Redesigning a nanobody against a nuclear transport factor 2 family protein

The surface this nanobody covers combines a helix bearing polar and acidic side chains, a largely hydrophobic stretch of sheet beside it, and nearby loops, including the C-terminal tail. The target is a nuclear transport factor 2 family protein from Mycobacterium sp. URHB0044, possibly a single domain of it. Every structure and binding effect described here is predicted by computation, not measured.

Target sequence: MGTTGWTEMSIDQTVTDYFSAVENGDFDALDRIYDANVRIWHNFSGATQPRDVNIDTLRQVSEEGSLNYAVLERRIVGDRVIQRHNVHFTSRAGATVTMPAAIFITVDNGRITEIDEYVDGAQASNVLTRLR

Starting nanobody: QVQLVESGGGLVQAGGSLRLSCAASGRTFRKHNMGWFRQAPGKERDIVAAIYRVGGTTYYADSVKGRFTISRDNAKNTVYLQMNSLKPEDTAVYYCNAYLSLLGLIFTLGSWGQGTQVTVSS

Structure prediction before any mutation:
């Protein structure tokens, strides 16, 4: 059995499990999926986010509302997933925001080692949008 | 809900310094990321600096990097903004608020207080 086919299926499943964990608020799963030294970067922050800060940030997001990822396109190139999607956030009060995004995810041995995400914040262009 | 009172503003010469304070009420202060925001006349309110609830991770707007320092004292339920090398363009009403970070974007969680006026003369 060739390893390339297995590797691509494993990479795809790892990334699918990542988004499911985020959507479901399964932070134990997220902690297992992230490599210990995962590097996470978003274009709006311009800085690498520490692993524990990222997980706690996603926990805060789940406390304030829910995320849904609508995948438009996913491609696997070597050890990376390149994905275009819409991020839908719905606050506890029912307010919604949609942010188109492109994400680059590197996977090694079933763990995510790098995330670079570029977000179009036009619907949330005022970064001071009040959710409550 | 966190109630927030800003203080420490005033009139200062360009090149001077001020330290702003944000006193929070209630026990939920430690549960929130905190930020300083400002609004100049005729402009939208904009983020100046932010500090994460755990680990001291900070964010600064490009216009204030190297000049402003945000800090928090959880024992005193207080957030500070040390402003050095002040410029006339820093003139604004300064506010603090709790925030949520989502995809690197900042969304505020509380109602705005009255703020504290900072005026920098040339």
């Amino acid at each position: 059995m060739g390893t390339t086919g297995w590797t691509e299926m494993s990479i795809d499943q790892t990334v699918t499990d990542y988004f499911s964990a985020v959507e479901n608020g399964d932070f134990d799963a997220l902690d297992r999926i992230y490599d210990a030294n995962v590097r996470i970067w978003h274009n709006f922050s311009g800085a690498t986010q520490p692993r524990d800060v990222n997980i706690d940030t996603l926990r805060q997001v789940s406390e304030e509302g829910s995320l849904n990822y609508a995948v438009l396109e996913r491609r696997i190139v070597g050890d990376r997933v390149i994905q275009r999607h819409n991020v839908h956030f719905t606050s506890r009060a029912g307010a919604t925001v949609t942010m188109p995004a492109a994400i680059f995810i590197t996977v090694d041995n079933g763990r995510i080692t790098e995330i670079d995400e570029y977000v179009d914040g036009a619907q949330a262009s005022n970064v001071l949008t009040r959710l409550r | 809900q966190v109630q927030l009172v800003e203080s420490g503003g005033g009139l200062v010469q360009a090149g001077g310094s001020l330290r702003l304070s944000c006193a929070a009420s209630g026990r939920t202060f430690r549960k929130h990321n905190m930020g300083w925001f400002r609004q100049a006349p005729g402009k939208e309110r904009d983020i100046v600096a932010a500090i994460y609830r755990v680990g001291g991770t900070t964010y600064y707007a490009d216009s204030v990097k190297g000049r402003f320092t945000i800090s928090r004292d959880n024992a005193k339920n207080t957030v500070y903004l040390q402003m050095n090398s002040l410029k006339p363009e820093d003139t604004a009403v300064y506010y603090c608020n709790a925030y949520l970070s989502l995809l690197g974007l900042i969304f505020t969680l509380g109602s705005w207080g009255q703020g504290t006026q900072v005026t920098v003369s040339s």

Residues are numbered sequentially along each chain, without an antibody numbering scheme. All swaps are in the nanobody, and target residues are marked as such. Each design is built on and compared with the reference, the best design so far, which is initially the starting nanobody.

1. What does R53Q+S101L+F107H do? R53 in CDR2 forms a salt bridge with target D56. In CDR3, S101 grazes target T57 and V61, and F107 packs against target A124, T129 and L131. Result: The calculation strongly disfavors it and finds no reliable pose. Losing both a charge pair and a hydrophobic ring could be responsible, though the swaps cannot be separated.

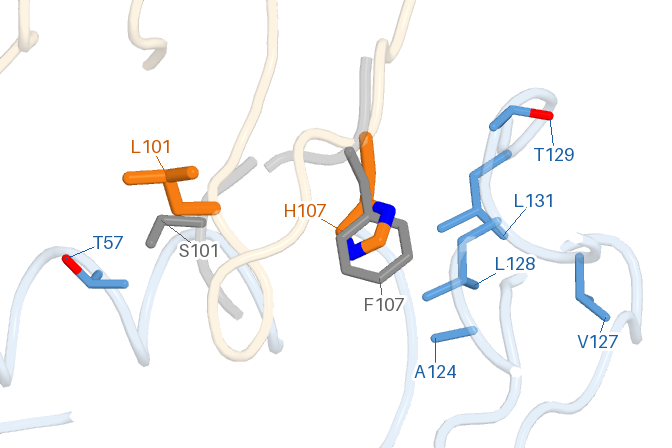
F107H and S101L near target T57, A124, T129 and L131, with old side chains in gray, new ones in orange and target residues in blue. These views use one predicted model apiece and draw its polar contacts as dashes; some don't hold up in repeat predictions, and the text doesn't count them.

2. How does G104A fare, at a CDR3 glycine that brushes target H42, F44 and S45? Result: This lone swap is strongly disfavored, and the nanobody can no longer be placed confidently. The loop probably needs either the clearance or the backbone angles that glycine allows.

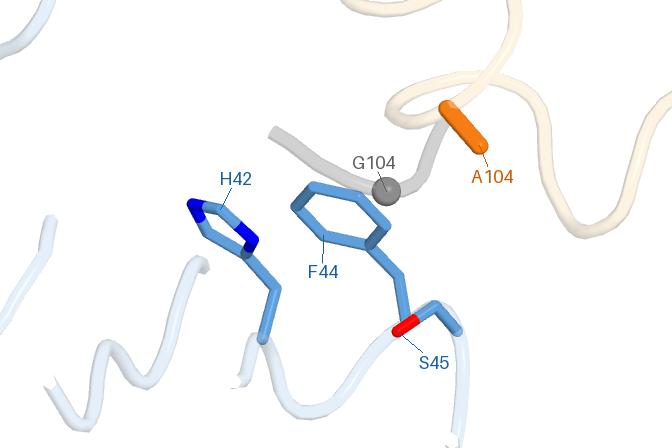
G104A beside target H42, F44 and S45.

3. What follows from N33S+Y59F+L109N? N33 in CDR1 hydrogen-bonds to target Q60, Y59 in CDR2 skims target S45, and L109 in CDR3 rests on target E64. Result: The calculation disfavors it. S33 only grazes target Q60, and N109 leaves target E64 for a faint touch on R132. A new backbone hydrogen bond from nanobody Y99 to target Q60 apparently does not compensate.

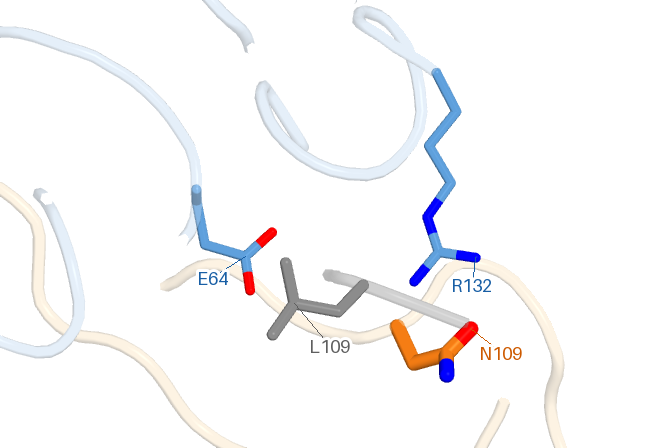
L109N with target E64 and R132.

4. What about Y52W+R53Y+G104N? Y52 in CDR2 hydrogen-bonds to target V53, D56, T57 and Q60, R53 pairs with target D56, and G104 lies by target F44. Result: It is strongly disfavored, with no trustworthy pose. Replacing the glycine might be enough to explain this, so little can be said about the two aromatics.

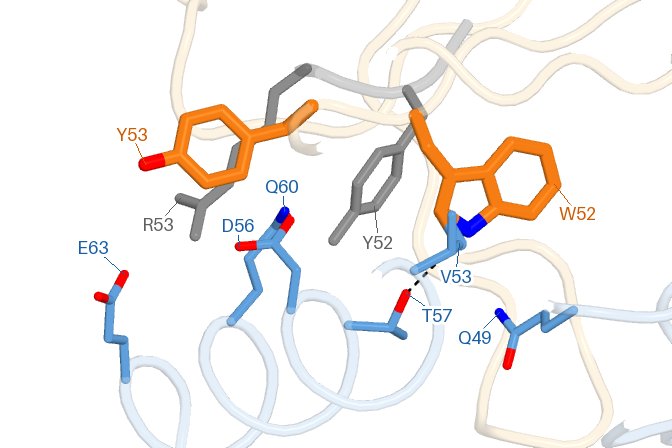
Y52W and R53Y near target V53, D56, T57 and Q60.

5. How does Y52L+L103F+L109G compare? Y52 bonds to the target helix, L109 lies against target E64, and L103 in CDR3 nestles among target H42, V87, M99 and V119. Result: The design is disfavored. The pose shifts, L52 makes none of the tyrosine's hydrogen bonds, and G109 loses target E64. F103 contacts target L67 and M99, suggesting that the ring does not fit where leucine sits.

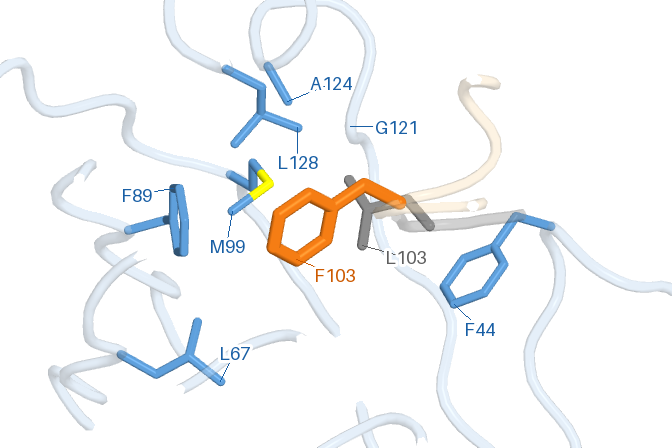
L103F near target L67, F89 and M99, with the old binder laid onto the new pose.

6. What happens with L105Y+I106L+L109V, all in CDR3? L105 packs against target F44, I106 just reaches target L128, and L109 contacts target E64. Result: The calculation strongly disfavors it. Yet Y105 keeps target F44 and adds a hydrogen bond to the G121 backbone, while V109 still meets target E64. The contacts do not explain the drop.

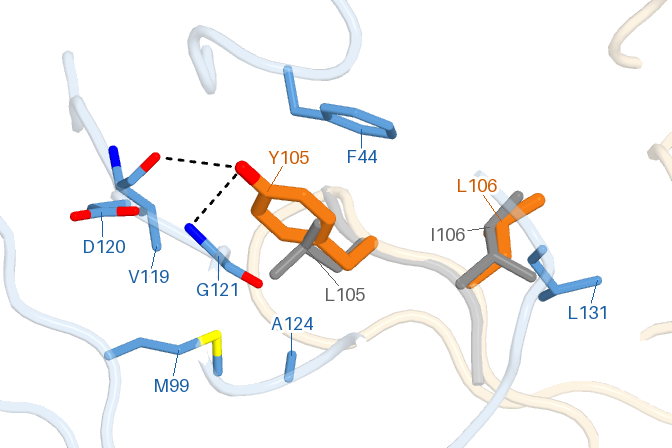
L105Y and I106L near target F44, G121 and L131.

7. What is the effect of V54F+S101D+T108P? V54 in CDR2 grazes target V53, S101 grazes target T57 and V61, and T108 in CDR3 makes a backbone hydrogen bond with target L131. Result: The calculation favors it, and it becomes the reference. The pose shifts: D101 packs against target T57, nanobody L100 and F107 both reach target F89, and F54 has no steady partner. P108 gives up the backbone bond but may stiffen the loop in a useful shape, although no swap can be credited individually.

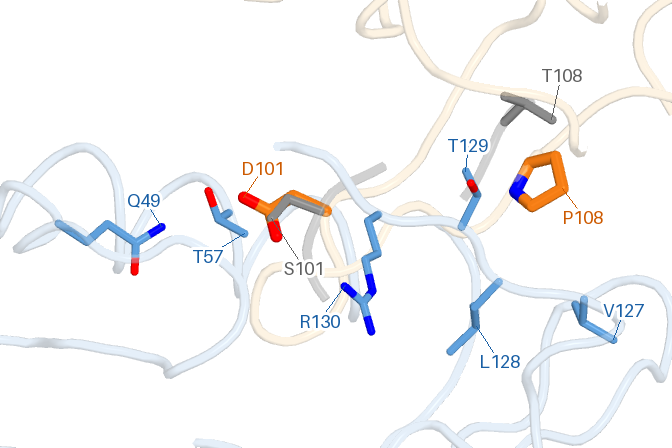
T108P and S101D near target T57, V127 and T129.

8. Where does D101W+I106L+F107R lead? D101 sits against target T57, I106 pairs its backbone with target T129, and F107 lies among target F89, S91, V97, V127 and L128. Result: It is strongly disfavored. In a shifted pose, W101 meets target S45, L106 loses steady contact, and R107 bonds to the backbone of target L128 and L131. Those polar links seem a poor exchange for burying a ring.

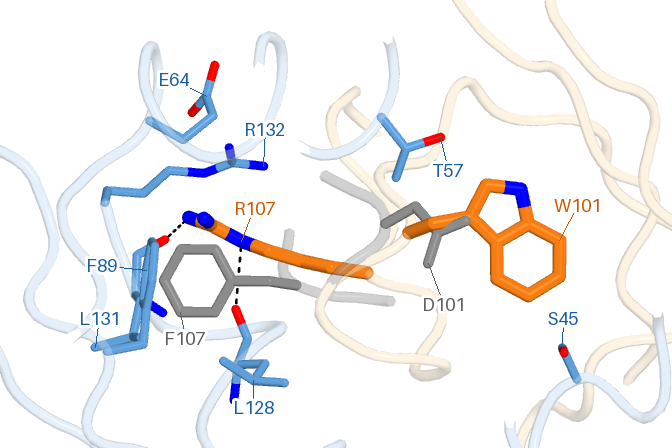
F107R and D101W near target S45, F89, L128 and L131.

9. And L103V+F107I+P108Y? L103 contacts target H42, V87 and V119, F107 covers the patch around target F89, and P108 brushes target V127. Result: The calculation disfavors this design. The pose moves, V103 retains only target V119, I107 packs against target L128 and L131, and Y108 finds no lasting partner. The smaller side chains at 103 and 107 probably fall short of the sheet.

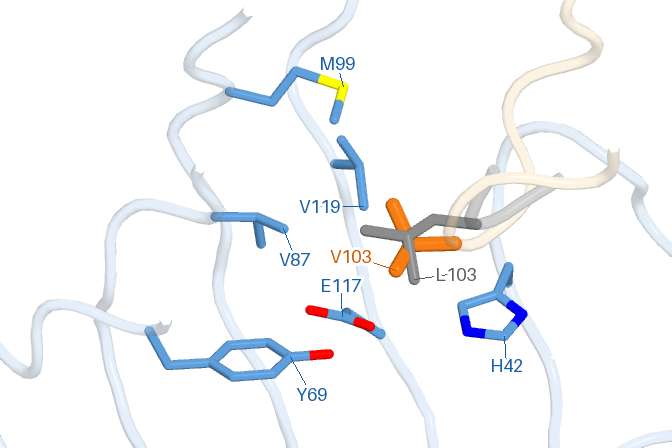
L103V with target H42, V87 and V119.

10. What does T57I do to a CDR2 threonine that has no steady target contact? Result: The swap is favored and carried into the reference. I57 packs against target V53, and this added hydrophobic contact likely outweighs the loss of a salt bridge between nanobody R53 and target E63.

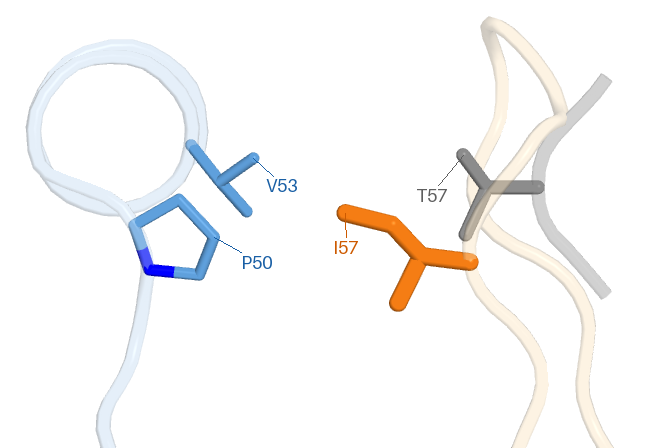
Nanobody T57I beside target P50 and V53.

11. How does L102Y+G104Y+I106L turn out? L102 in CDR3 packs against target V61, F89 and M99, G104 skims target F44, and I106 holds target T129 and L131. Result: The calculation strongly disfavors it. The nanobody adopts a different pose, with both tyrosines against target F44 and the backbone bond at 106 gone. The rings make many contacts, but probably cannot fit the earlier arrangement.

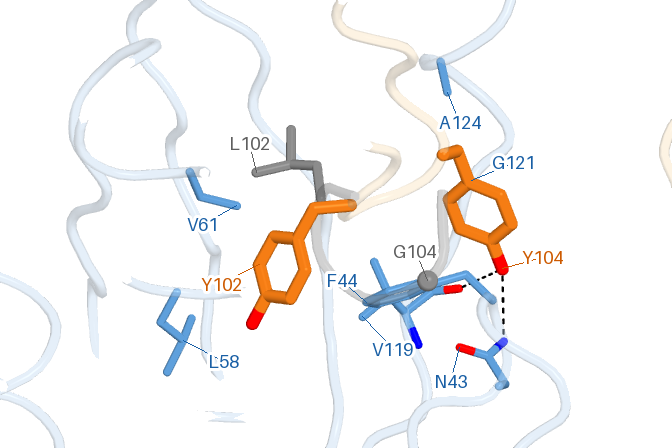
L102Y and G104Y near target N43, F44, V61 and V119.

12. What comes of Y52N, given that the tyrosine now packs against target V53 and hydrogen-bonds to target D56? Result: It is disfavored. N52 has no stable contact, although nanobody F54 now meets target D56. Asparagine is polar but seems too short to reach the helix.

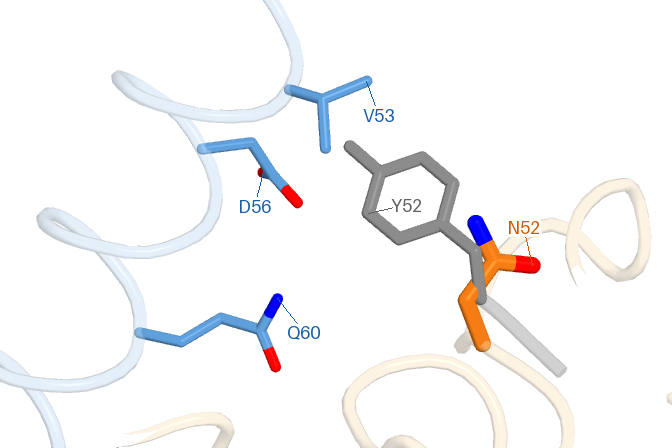
Y52N with target V53, D56 and Q60.

13. How is R53K+G104L+I106L judged? R53 pairs with target D56, G104 lies near target F44 and S45, and I106 runs alongside target T129. Result: It is strongly disfavored, and no dependable pose emerges. The swaps at 53 and 106 are conservative, so the glycine replacement is the likeliest cause.

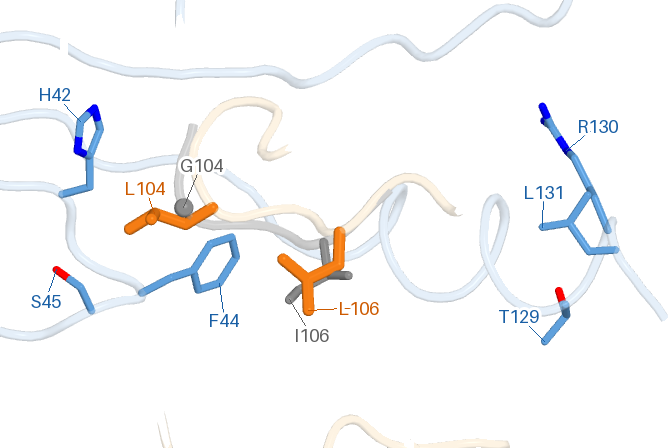
I106L and G104L near target F44, S45, T129 and L131.

14. What does G104V+L105D+I106Q bring? G104 brushes target F44, L105 packs against target F44, L128 and R130, and I106 against target T129 and L131. Result: The calculation strongly disfavors it and cannot settle on a pose. Besides removing the glycine, it puts polar groups against mostly greasy partners, which is probably costly.

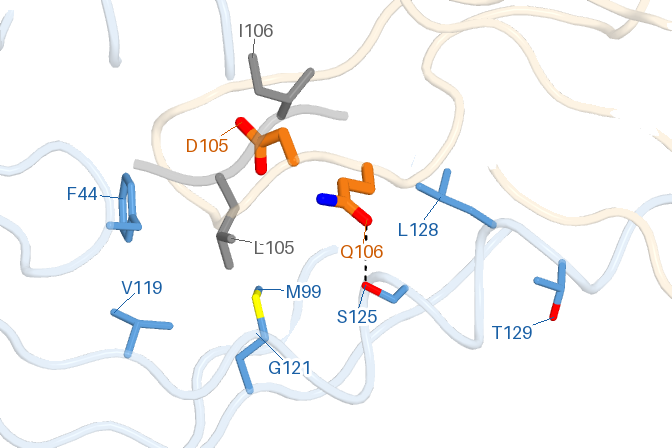
L105D and I106Q near target F44, L128 and T129.

15. What about Y52F+D101N+F107W? Y52 hydrogen-bonds to target D56, D101 leans on target T57, and F107 contacts target F89, S91, V97 and L128. Result: The design is disfavored. N101 keeps its partner and W107 stays on the same patch, adding target A95 and V127. F52 still touches target V53 but lacks the hydroxyl that bonds to target D56, one plausible source of the loss.

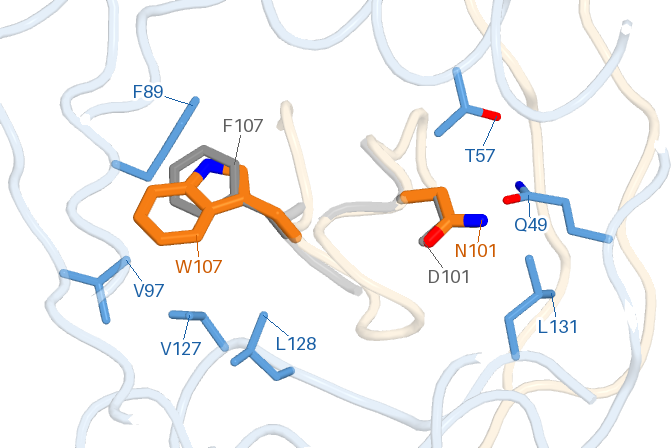
F107W and D101N near target T57, F89, V97 and L128.

16. How does L102V+L103E+L105K fare? These leucines cover target V61, F89 and M99; target H42, V87 and V119; and target F44, L128 and R130, respectively. Result: It is strongly disfavored, without a credible pose. Burying two charges in a largely nonpolar site is probably expensive, and valine offers less surface than leucine.

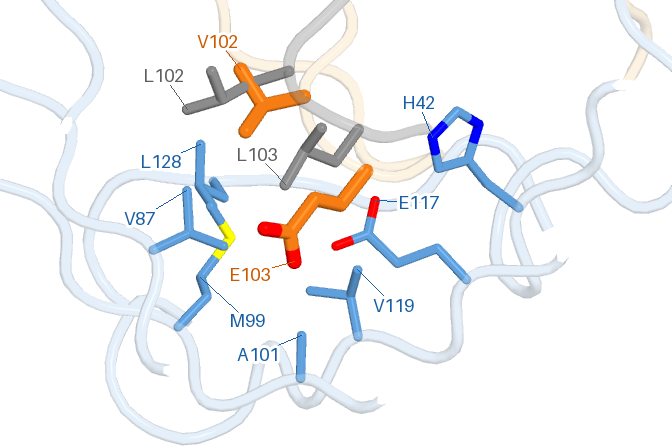
L103E and L102V near target H42, V87, M99 and V119, with the variant laid onto the earlier design's pose.

17. What happens with H32K+Y52R+F107Y? H32 in CDR1 hydrogen-bonds to target E64, Y52 contacts target V53 and D56, and F107 lies on the patch around target F89. Result: The calculation favors it, making it the reference. K32 forms a salt bridge with target E64, R52 keeps target V53 and hydrogen-bonds to target T57, and Y107 retains target F89, V97 and L128. Nanobody R53 regains target E63, and framework D62 meets target R132. Added positive charge plausibly suits the acidic helix, though no swap is isolated.

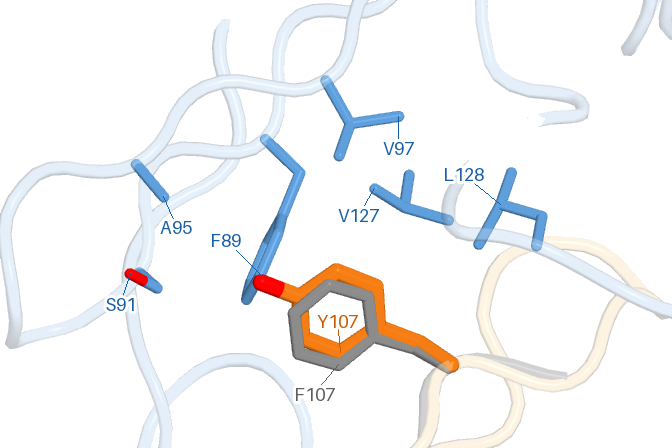
F107Y with target F89, V97 and L128.

18. What follows from D101Y+G104K+Y107T? D101 touches target T57, G104 skims target H42, F44 and S45, and Y107 packs against target F89, V97 and L128. Result: The calculation strongly disfavors it and yields no convincing pose. Losing the glycine may suffice, and removing the ring at 107 probably adds to the cost.

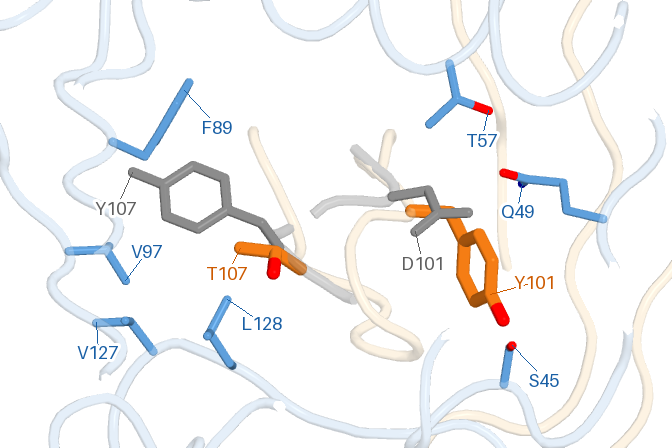
Y107T and D101Y near target T57, F89, V97 and L128, with the variant laid onto the earlier design's pose.

The best overall is design 17, which carries H32K+Y52R+V54F+T57I+S101D+F107Y+T108P. The calculation strongly favors it over the starting nanobody and models its interface with confidence.

Final nanobody: QVQLVESGGGLVQAGGSLRLSCAASGRTFRKKNMGWFRQAPGKERDIVAAIRRFGGITYYADSVKGRFTISRDNAKNTVYLQMNSLKPEDTAVYYCNAYLDLLGLIYPLGSWGQGTQVTVSS

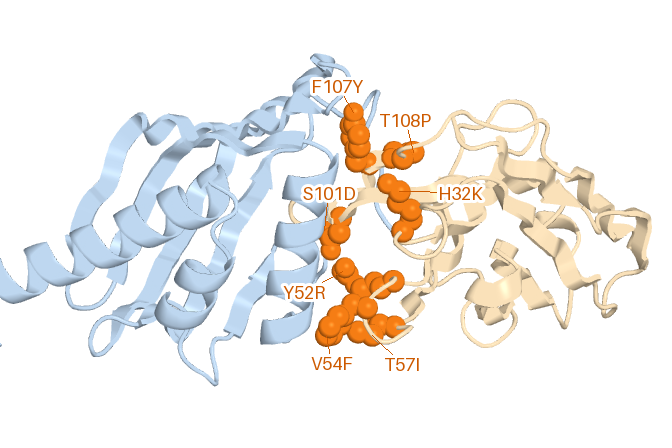
The final complex, with the target in pale blue, the nanobody in pale orange and side chains that differ from the start as orange spheres.

What does this target want from a binder? The predictions favor a hydrophobic CDR3, with leucines at 100, 102, 103 and 105 covering target V61, F89, M99, V119 and F44. They favor phenylalanine or tyrosine at 107, against target F89, V97 and L128, and isoleucine at 106, its backbone paired with target T129. Along the helix, they favor K32 and R53 opposite target E64, D56 and E63, with N33 bonding to target Q60. Position 52 appears to need a long side chain with a polar tip, such as tyrosine or arginine, and isoleucine at 57 adds packing against target V53.

Above all, the predictions argue against replacing G104, since every design that does so is strongly disfavored. With less certainty, because these swaps come in combinations, they also discourage resizing the buried leucines, putting charges in their place, or removing the ring at 107.